The target is an HTH arsR-type domain-containing protein from Actinomycetota.

Target sequence: MNATKALVLNKKSEVCAIASSPSVISKSDAIATANLLKAVADPVRIRLISMLVDSPEGELCVCNLVEPLELSQPTVSHHLKILAEAGLVSREKRGTWAWYSLDRERFAQLSKVFN

Starting antibody Fv, with VH and VL each numbered sequentially: VH: QVQLVQSGAEVKKPGSSVKVSCKASGGSFKNYGVSWVRQAPGQGLEWMGWIIVKKGTTNYAQKFQGRVIITADESSNTAYMELNSLKSEDTAVYYCAKSPVDYDYDTGRLFAIRMTIWGQGTMVTVSS VL: DIVLTQTPLSLPVSLGDQASISCRSSQSLLSSNGKTYLHWYLQKPGQSPKLLIYKVSKRFSGVPDRFSGSGSGTDFTLKISRVEAEDLGVYFCSQVLRGSSITFGAGTKLELK

This is the structural model for those sequences.
């Protein structure tokens, strides 16, 4: 019921009078944000990110990422692919081993989600 | 292992320009910056500037503002430093270095935080 | 600009000595993100500089544990517990504080007596 009609009746019903509209994140931004959060919402992927954040260059060889987690390389590679598809890490093959680096700007978006 | 290979030594006249290249092999600059540092003979290290490769954003030391142009070409994995209006005081070894980056929440910008892997250096001699 | 003052500028040693190099900043290097981007580099004769210590106290890959860094705020120290011949050269501290120029100390030359 709109406010004009409610004023005339000295109303029983409370009209949802919008004195100001709340701002809302766009649908496309909400989808993008949700996909980013889903990409990090896993204990293995959080541990992978923490290792990359702590490294002196922000990059590590996949071999160095596998050992501390006590998981198989295919399992770790699966998780790294999820992070890469979300744009959080970049993969670069260097000889035998793949190296992963953190996208610091993309990573910073996580801390800004609900400022 | 990542290596940075710089272009060869140059002899220049005052008033001219020099452009030094820095090519990464065994890896790329993709989530990194490239910093440029020079060292005059017998002197210490002097920071000239950096570029954040994927953003193309630069930061120059105030001393070099207006004379230095730092660029990068992601496809060739090469960074460049151009120094214009050369003087004899610009005689130095010029180094590039791969720089990890961090995010500054106060400015909303990426910045280079250290120099980890250095090129071999390029001697630029400015003499009349 | 932030000024880094290194002392001493020249440090004569015998092999096996402990060495200590000071770096003092003109203002606090503690960033708003809680990190301190104070680093140490070694330049051996005829070589490019190499990173030794980053973020005050962390050793870079391949740096022997005889190197240690410490300090906070404005006062920082690099120590070498037992100097070896390969440690000779010039040591530079460096700072990165957001929005400002990167600066270096003037250097400390570690040399044999």
């Amino acid at each position: 019921m709109n406010a004009t009609k409610a004023l005339v009746l000295n109303k029983k019903s409370e009209v949802c009078a919008i004195a100001s509209s709340p701002s809302v994140i766009s649908k496309s931004d909400a989808i993008a944000t949700a996909n980013l959060l889903k990409a990090v919402a896993d204990p293995v992927r959080i541990r992978l990110i923490s290792m990359l954040v702590d490294s002196p260059e922000g990059e590590l060889c996949v071999c160095n990422l596998v050992e501390p987690l006590e998981l198989s390389q295919p399992t770790v590679s699966h998780h790294l692919k999820i992070l890469a598809e979300a744009g959080l890490v970049s993969r670069e093959k260097r000889g035998t081993w793949a190296w992963y680096s953190l996208d610091r700007e993309r990573f910073a978006q996580l801390s800004k989600v609900f400022n | 292992q990542v290596q940075l290979v710089q272009s060869g030594a140059e002899v220049k006249k005052p008033g001219s320009s020099v452009k030094v290249s820095c090519k990464a092999s065994g890896g790329s600059f993709k989530n990194y910056g490239v910093s440029w540092v020079r060292q005059a003979p017998g002197q210490g290290l002097e920071w000239m500037g950096w570029i954040i490769v994927k953003k193309g954003t630069t930061n120059y030391a105030q001393k070099f503002q207006g004379r230095v142009i730092i660029t990068a070409d992601e496809s060739s994995n090469t960074a460049y430093m151009e120094l214009n209006s050369l003087k004899s005081e610009d005689t130095a070894v010029y180094y590039c270095a791969k720089s990890p980056v961090d995010y500054d929440y106060d400015t909303g910008r990426l910045f280079a935080i250290r120099m980890t892997i250095w090129g071999q250096g390029t001697m630029v001699t400015v003499s009349s | 600009d932030i000024v880094l003052t290194q002392t001493p500028l020249s440090l004569p040693v015998s092999l096996g000595d402990q060495a200590s190099i000071s770096c003092r900043s003109s203002q606090s290097l503690l960033s708003s993100n809680g990190k301190t981007y104070l680093h140490w580099y070694l330049q051996k004769p005829g070589q490019s500089p190499k990173l030794l210590i980053y973020k005050v106290s962390k050793r870079f890959s391949g740096v022997p544990d005889r190197f240690s860094g410490s300090g906070s705020g404005t006062d920082f120290t690099l120590k070498i517990s037992r100097v070896e011949a390969e440690d000779l050269g010039v040591y530079f501290c460096s700072q990165v504080l957001r929005g400002s120029s990167i600066t270096f100390g003037a250097g400390t030359k570690l040399e044999l007596k």

Every structure here is computed, and every verdict on binding comes from a predicted score for the interface, not from a measurement.

The first mutant pairs VH G27→H with VH L110→H, and it is far inferior to the starting design by the score. In the start, VH G27 in CDR-H1 only grazes the target's E92 and R94, while VH L110 in CDR-H3 rests against the target's R104 and E105. The mutant cannot be placed on the target with confidence, so there are no new contacts to compare. A ring may crowd the glycine's spot, or histidine may be a poor substitute for leucine against the greasy stems of those charged side chains. Either swap could be responsible, and the start remains the parent.

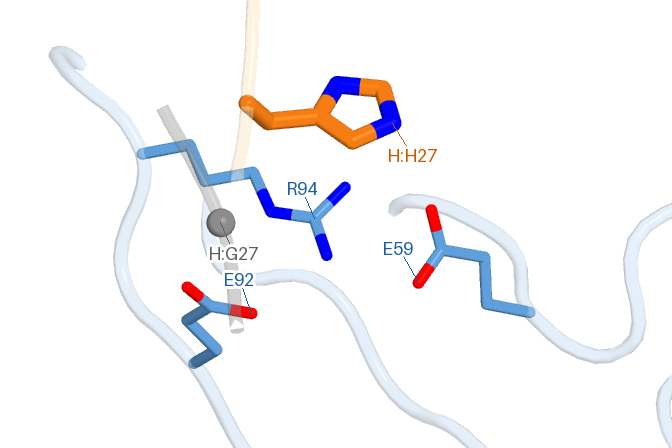
VH G27→H beside target E59, E92 and R94, with the old side chain in gray, the new one in orange and target residues in blue. These views use one predicted model apiece and draw its polar contacts as dashes; some don't hold up in repeat predictions, and the text doesn't count them.

Next comes VH P100→V in CDR-H3, which is superior by the score. The proline lay against E57 in a loop of the target, and valine covers both E57 and G58. The surroundings adjust too. VH Y32 gives up a hydrogen bond to the backbone of target E57 but settles against target S101, VH R114 adds a hydrogen bond to the backbone of target S55, and VL S61 forms one with target E57. A branched, nonpolar side chain, free of proline's backbone constraint, probably lets the antibody fit this loop more closely. This mutant becomes the parent.

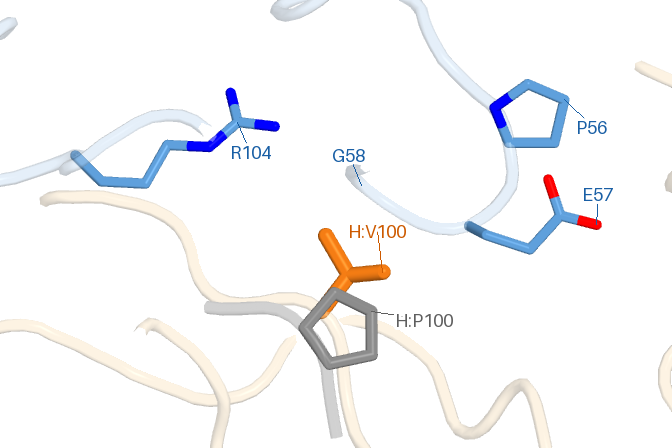
VH P100→V with target P56, E57, G58 and R104.

Combining VH Y32→F with VH V101→L gives a mutant that is far superior by the score. In CDR-H1, the tyrosine sat against the target's G58, E59 and S101, with hydrogen bonds to E59 and the G58 backbone. Phenylalanine drops those bonds and keeps the packing. In CDR-H3, leucine makes the same backbone hydrogen bond to target R104 that valine did, and VH N31 gains contact with target L102. Perhaps the site prefers a ring with no hydroxyl to bury, or perhaps leucine improves the seating of its loop. The contacts do not explain so large a gain, and neither swap can claim it alone. Both pass into the new parent.

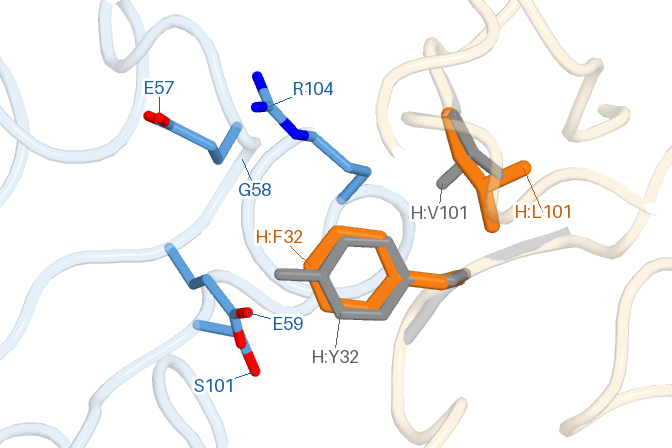
VH Y32→F and VH V101→L with target E57, G58, E59, S101 and R104.

With VH K30→N and VL Y54→L, the score is essentially level with the parent's. The CDR-H1 lysine leaned on target S90, whereas the shorter asparagine only brushes target S90 and S101. In the VL framework, leucine keeps the tyrosine's contact with target P56 but has no hydroxyl to bond with the backbone of target D54. Other residues may make up the difference: VL K58 now bonds to that backbone, VH N31 bonds to the backbone of target S101, and VH R114 lies against target P56. The parent is kept.

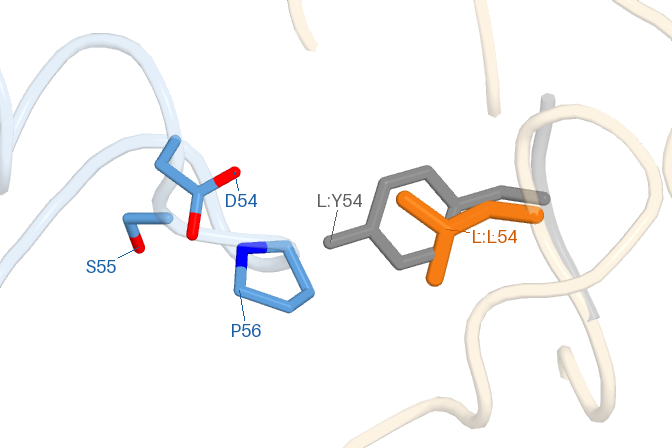
VL Y54→L with target D54, S55 and P56.

A mutant carrying VH R114→S and VL S61→F is inferior by the score. In the parent, the CDR-H3 arginine hydrogen bonds to the backbone of the target's S55 and P56, and the CDR-L2 serine bonds to the target's E57. Neither replacement holds a lasting contact, and VH Y105 also slips off target K112. Serine is probably too short to reach where arginine did, and phenylalanine has no polar group to offer a glutamate. Two holds on the same target loop vanish together, so their separate costs are unknown. Neither swap is retained.

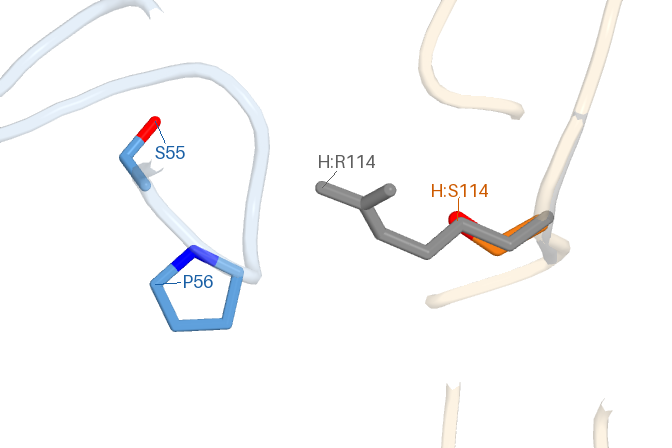
VH R114→S with target S55 and P56.

Swapping VH Y105→H in CDR-H3 leaves the score about where it was. Tyrosine spreads across A108, S111 and K112 on a target helix and hydrogen bonds to S111. The smaller histidine ring packs only against target A108, but it preserves the hydrogen bond. This suggests that a ring with a polar group is enough here, and that the wider coverage adds little. With nothing gained, the parent keeps its tyrosine.

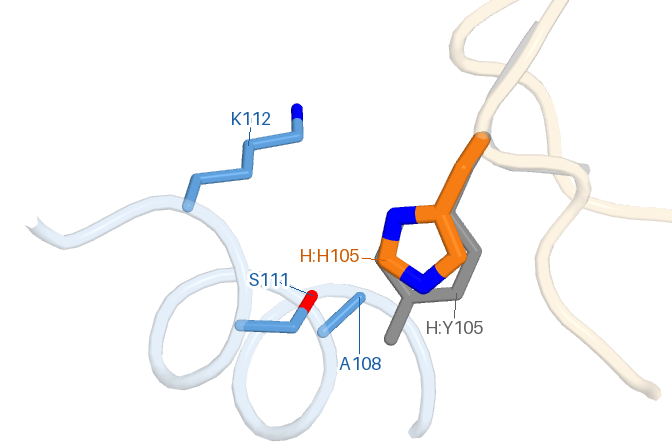
VH Y105→H with target A108, S111 and K112.

VH F32→W, made alone, is far inferior by the score. Phenylalanine nestles against the target's G58, E59 and S101, while tryptophan manages only a glancing contact with E59. The damage spreads along CDR-H1: VH K30 leaves target S90, and VH N31 loses its hydrogen bonds to target S90 and S101. A new contact between VH Y103 and target R104 does not compensate. The double ring is likely too large for this spot and pushes its neighbors off the target's strands, so phenylalanine stays.

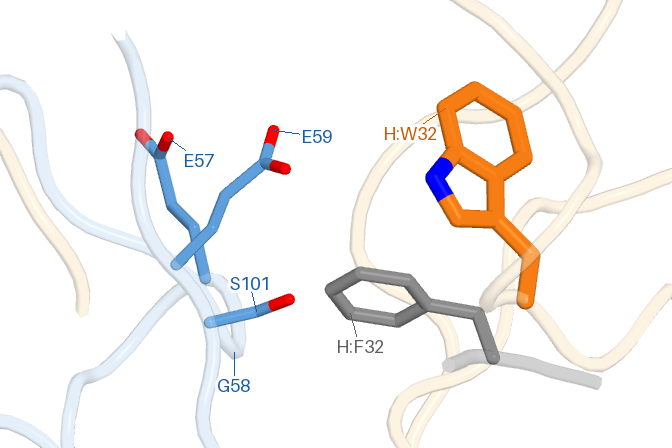
VH F32→W with target E57, G58, E59 and S101.

Changing VH G27→R makes the design inferior to the parent by the score. Where glycine hardly met the target, arginine forms a salt bridge with target E59 and lies along target R94. That also brings two positive charges together, and target E59 already has a partner in VH K98. Repulsion, or the loss of glycine's backbone freedom, may outweigh the new bridge. The parent is unchanged, and the mutant shows that extra contacts need not improve a prediction.

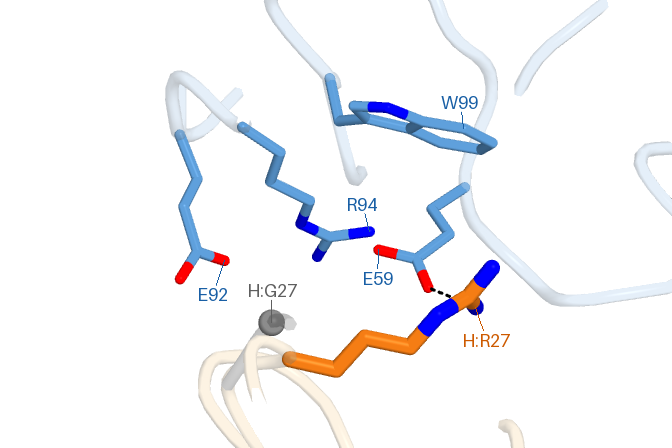
VH G27→R with target E59, E92, R94 and W99.

The pair VH V100→S and VL Y54→W comes out inferior by the score. Serine trades valine's packing on the target's E57 and G58 for a hydrogen bond to the E57 backbone. Tryptophan loses the tyrosine's hydrogen bond to the backbone of target D54 but spreads over target D54, S55 and P56, and both VL K55 and VL K58 form salt bridges with target D54. Despite these additions the prediction falls. Losing the nonpolar cover at VH position 100 would fit the earlier gain from valine, though the tryptophan could also be at fault. Both swaps are dropped.

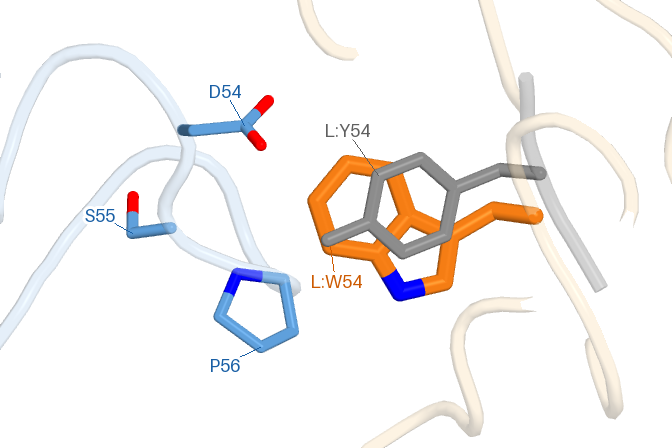
VL Y54→W with target D54, S55 and P56.

By the score, the single swap VH R114→L is inferior to the parent. Arginine's hydrogen bonds to the backbone of the target's S55 and P56 give way to a faint touch on P56. Exposed backbone carbonyls need a donor, and leucine's side chain has none. Since nothing else is swapped, this is direct evidence that the arginine matters to the prediction, most likely for its reach and its polar tip. It stays in the parent.

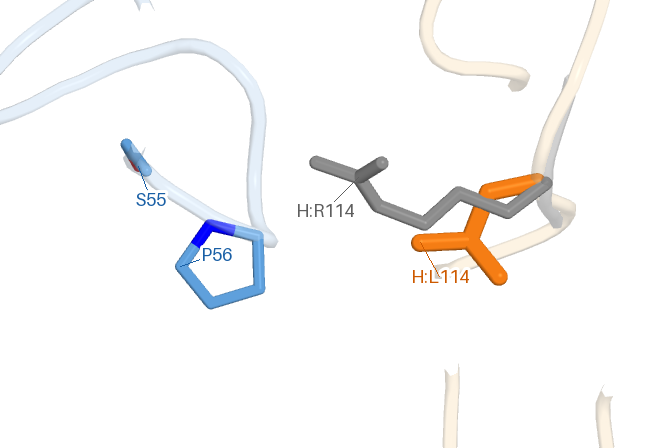
VH R114→L with target S55 and P56.

Putting VH K54→H together with VH R114→S also yields a mutant that is inferior by the score. The CDR-H2 lysine made a salt bridge with target D103, but histidine, shorter and mostly uncharged, finds no stable partner. Serine again fails to replace the arginine's bonds to the backbone of target S55 and P56. Losing the arginine might account for the whole decline, so the value of the lysine's bridge remains uncertain. The parent keeps both basic residues.

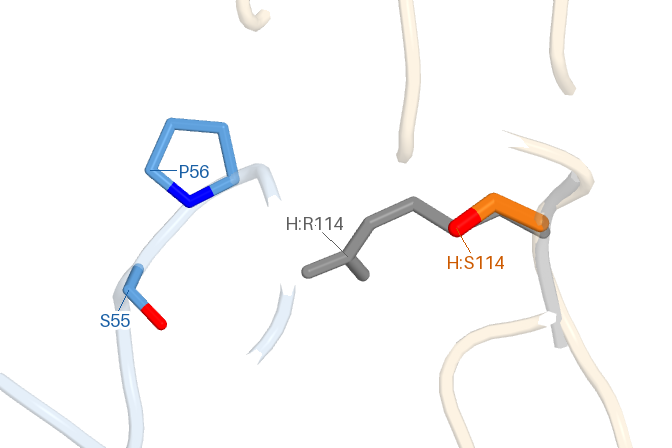
VH R114→S with target S55 and P56.

For VH F32→E with VL Y54→W, the result is inferior by the score. Glutamate gives up the ring's packing on the target's G58, E59 and S101, and sets a negative charge near that of E59. The tryptophan once more covers target D54, S55 and P56 in place of the tyrosine's hydrogen bond and contact with P56. Elsewhere, VL K55 bridges to target D54, VH K30 meets target E92, and VH N31 bonds to the backbone of target S101. Lost packing and charge repulsion are plausible causes, although the tryptophan's share cannot be separated. Neither swap goes forward.

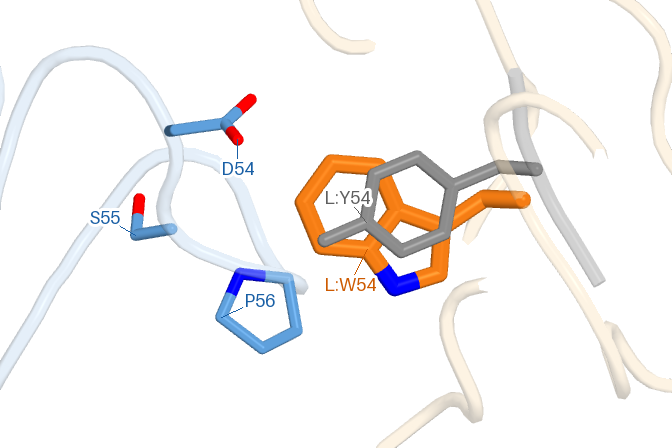
VL Y54→W with target D54, S55 and P56.

The mutant with VH S28→Y and VH F32→R is far inferior by the score. At VH position 28 in CDR-H1, the backbone hydrogen bond to target E92 survives, but serine's side-chain bond is replaced by ring packing. Arginine looks well matched at VH position 32: it forms a salt bridge with target E59, lies against target G58 and E59, and bonds to the backbone of target E57 and G58. It does lose the contact with target S101. The contacts alone do not explain so steep a fall, which could reflect the cost of burying a charge, the missing serine bond, or both. The parent stands.

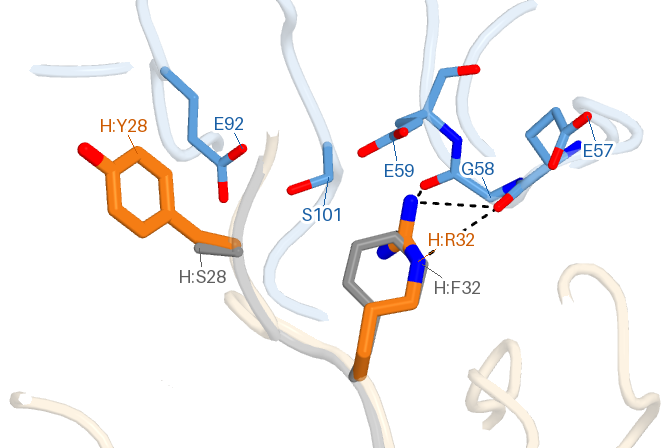
VH F32→R and VH S28→Y with target E57, G58, E59, E92 and S101.

On its own, VH F32→I proves far inferior by the score. Isoleucine is nonpolar too, yet it keeps no steady hold on the target's G58, E59 or S101. VH K98 gains a bond to the backbone of target E57 and moves away from the like charge of target R94, while VH Y105 loses contact with target K112. Hydrophobicity is evidently not enough, and a short, branched side chain probably cannot fill the space that a flat ring does. The swap is discarded.

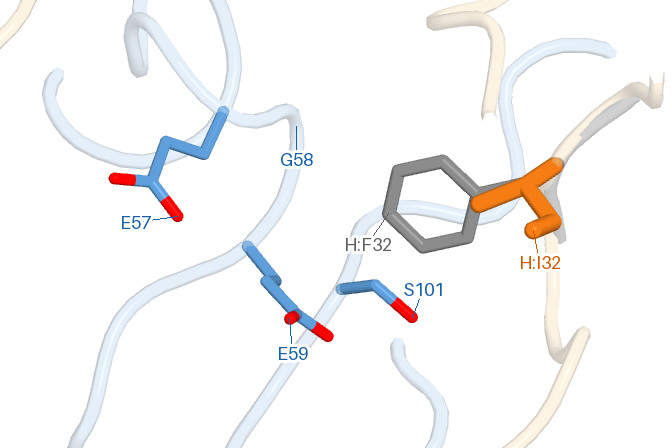
VH F32→I with target E57, G58, E59 and S101.

The best design overall is the parent carrying VH Y32→F, VH P100→V and VH V101→L. It is far superior to the start by the score, and its interface is predicted with confidence.

Final sequence: VH: QVQLVQSGAEVKKPGSSVKVSCKASGGSFKNFGVSWVRQAPGQGLEWMGWIIVKKGTTNYAQKFQGRVIITADESSNTAYMELNSLKSEDTAVYYCAKSVLDYDYDTGRLFAIRMTIWGQGTMVTVSS VL: DIVLTQTPLSLPVSLGDQASISCRSSQSLLSSNGKTYLHWYLQKPGQSPKLLIYKVSKRFSGVPDRFSGSGSGTDFTLKISRVEAEDLGVYFCSQVLRGSSITFGAGTKLELK

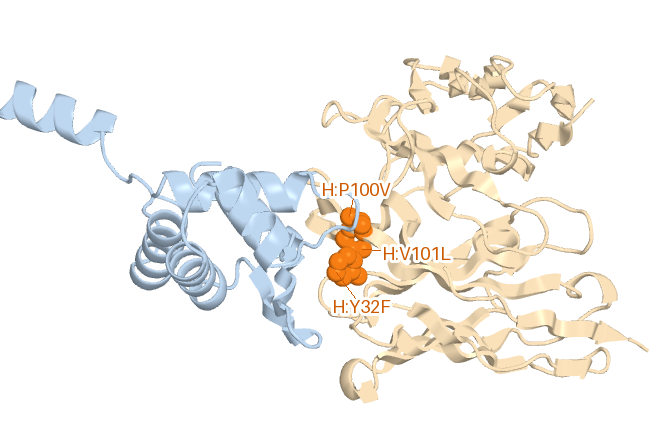
The whole final complex, with the target in pale blue, the binder in pale orange and the side chains that differ from the start as orange spheres.

The predictions favor a binder that fits closely around the target's loop from S55 to E59. The clearest preferences are a phenylalanine at VH 32 against target G58, E59 and S101, a compact nonpolar valine at VH 100 over target E57 and G58, and a long hydrogen-bond donor, arginine, at VH 114 for the backbone of target S55 and P56. Leucine at VH 101 belongs to the best design, though its own contribution is unknown.

Around that core, the modelled interface uses small polar residues at VH S28, VH N31 and VL S61, and lysines at VH 54, 55 and 98 to meet the target's D103, E105 and E59. VH Y103, Y105 and L110 cover the target helix, and VL Y54 and F60 rest on target P56. None of these is shown individually to be essential, and there appears to be some latitude for histidine at VH 105, or for asparagine at VH 30 together with leucine at VL 54.

The predictions argue against bulky replacements for VH G27, against larger, branched or charged side chains at VH 32, and against shortening VH R114. They also give no reason to chase salt bridges, since every mutant that gains one is inferior to its parent by the score.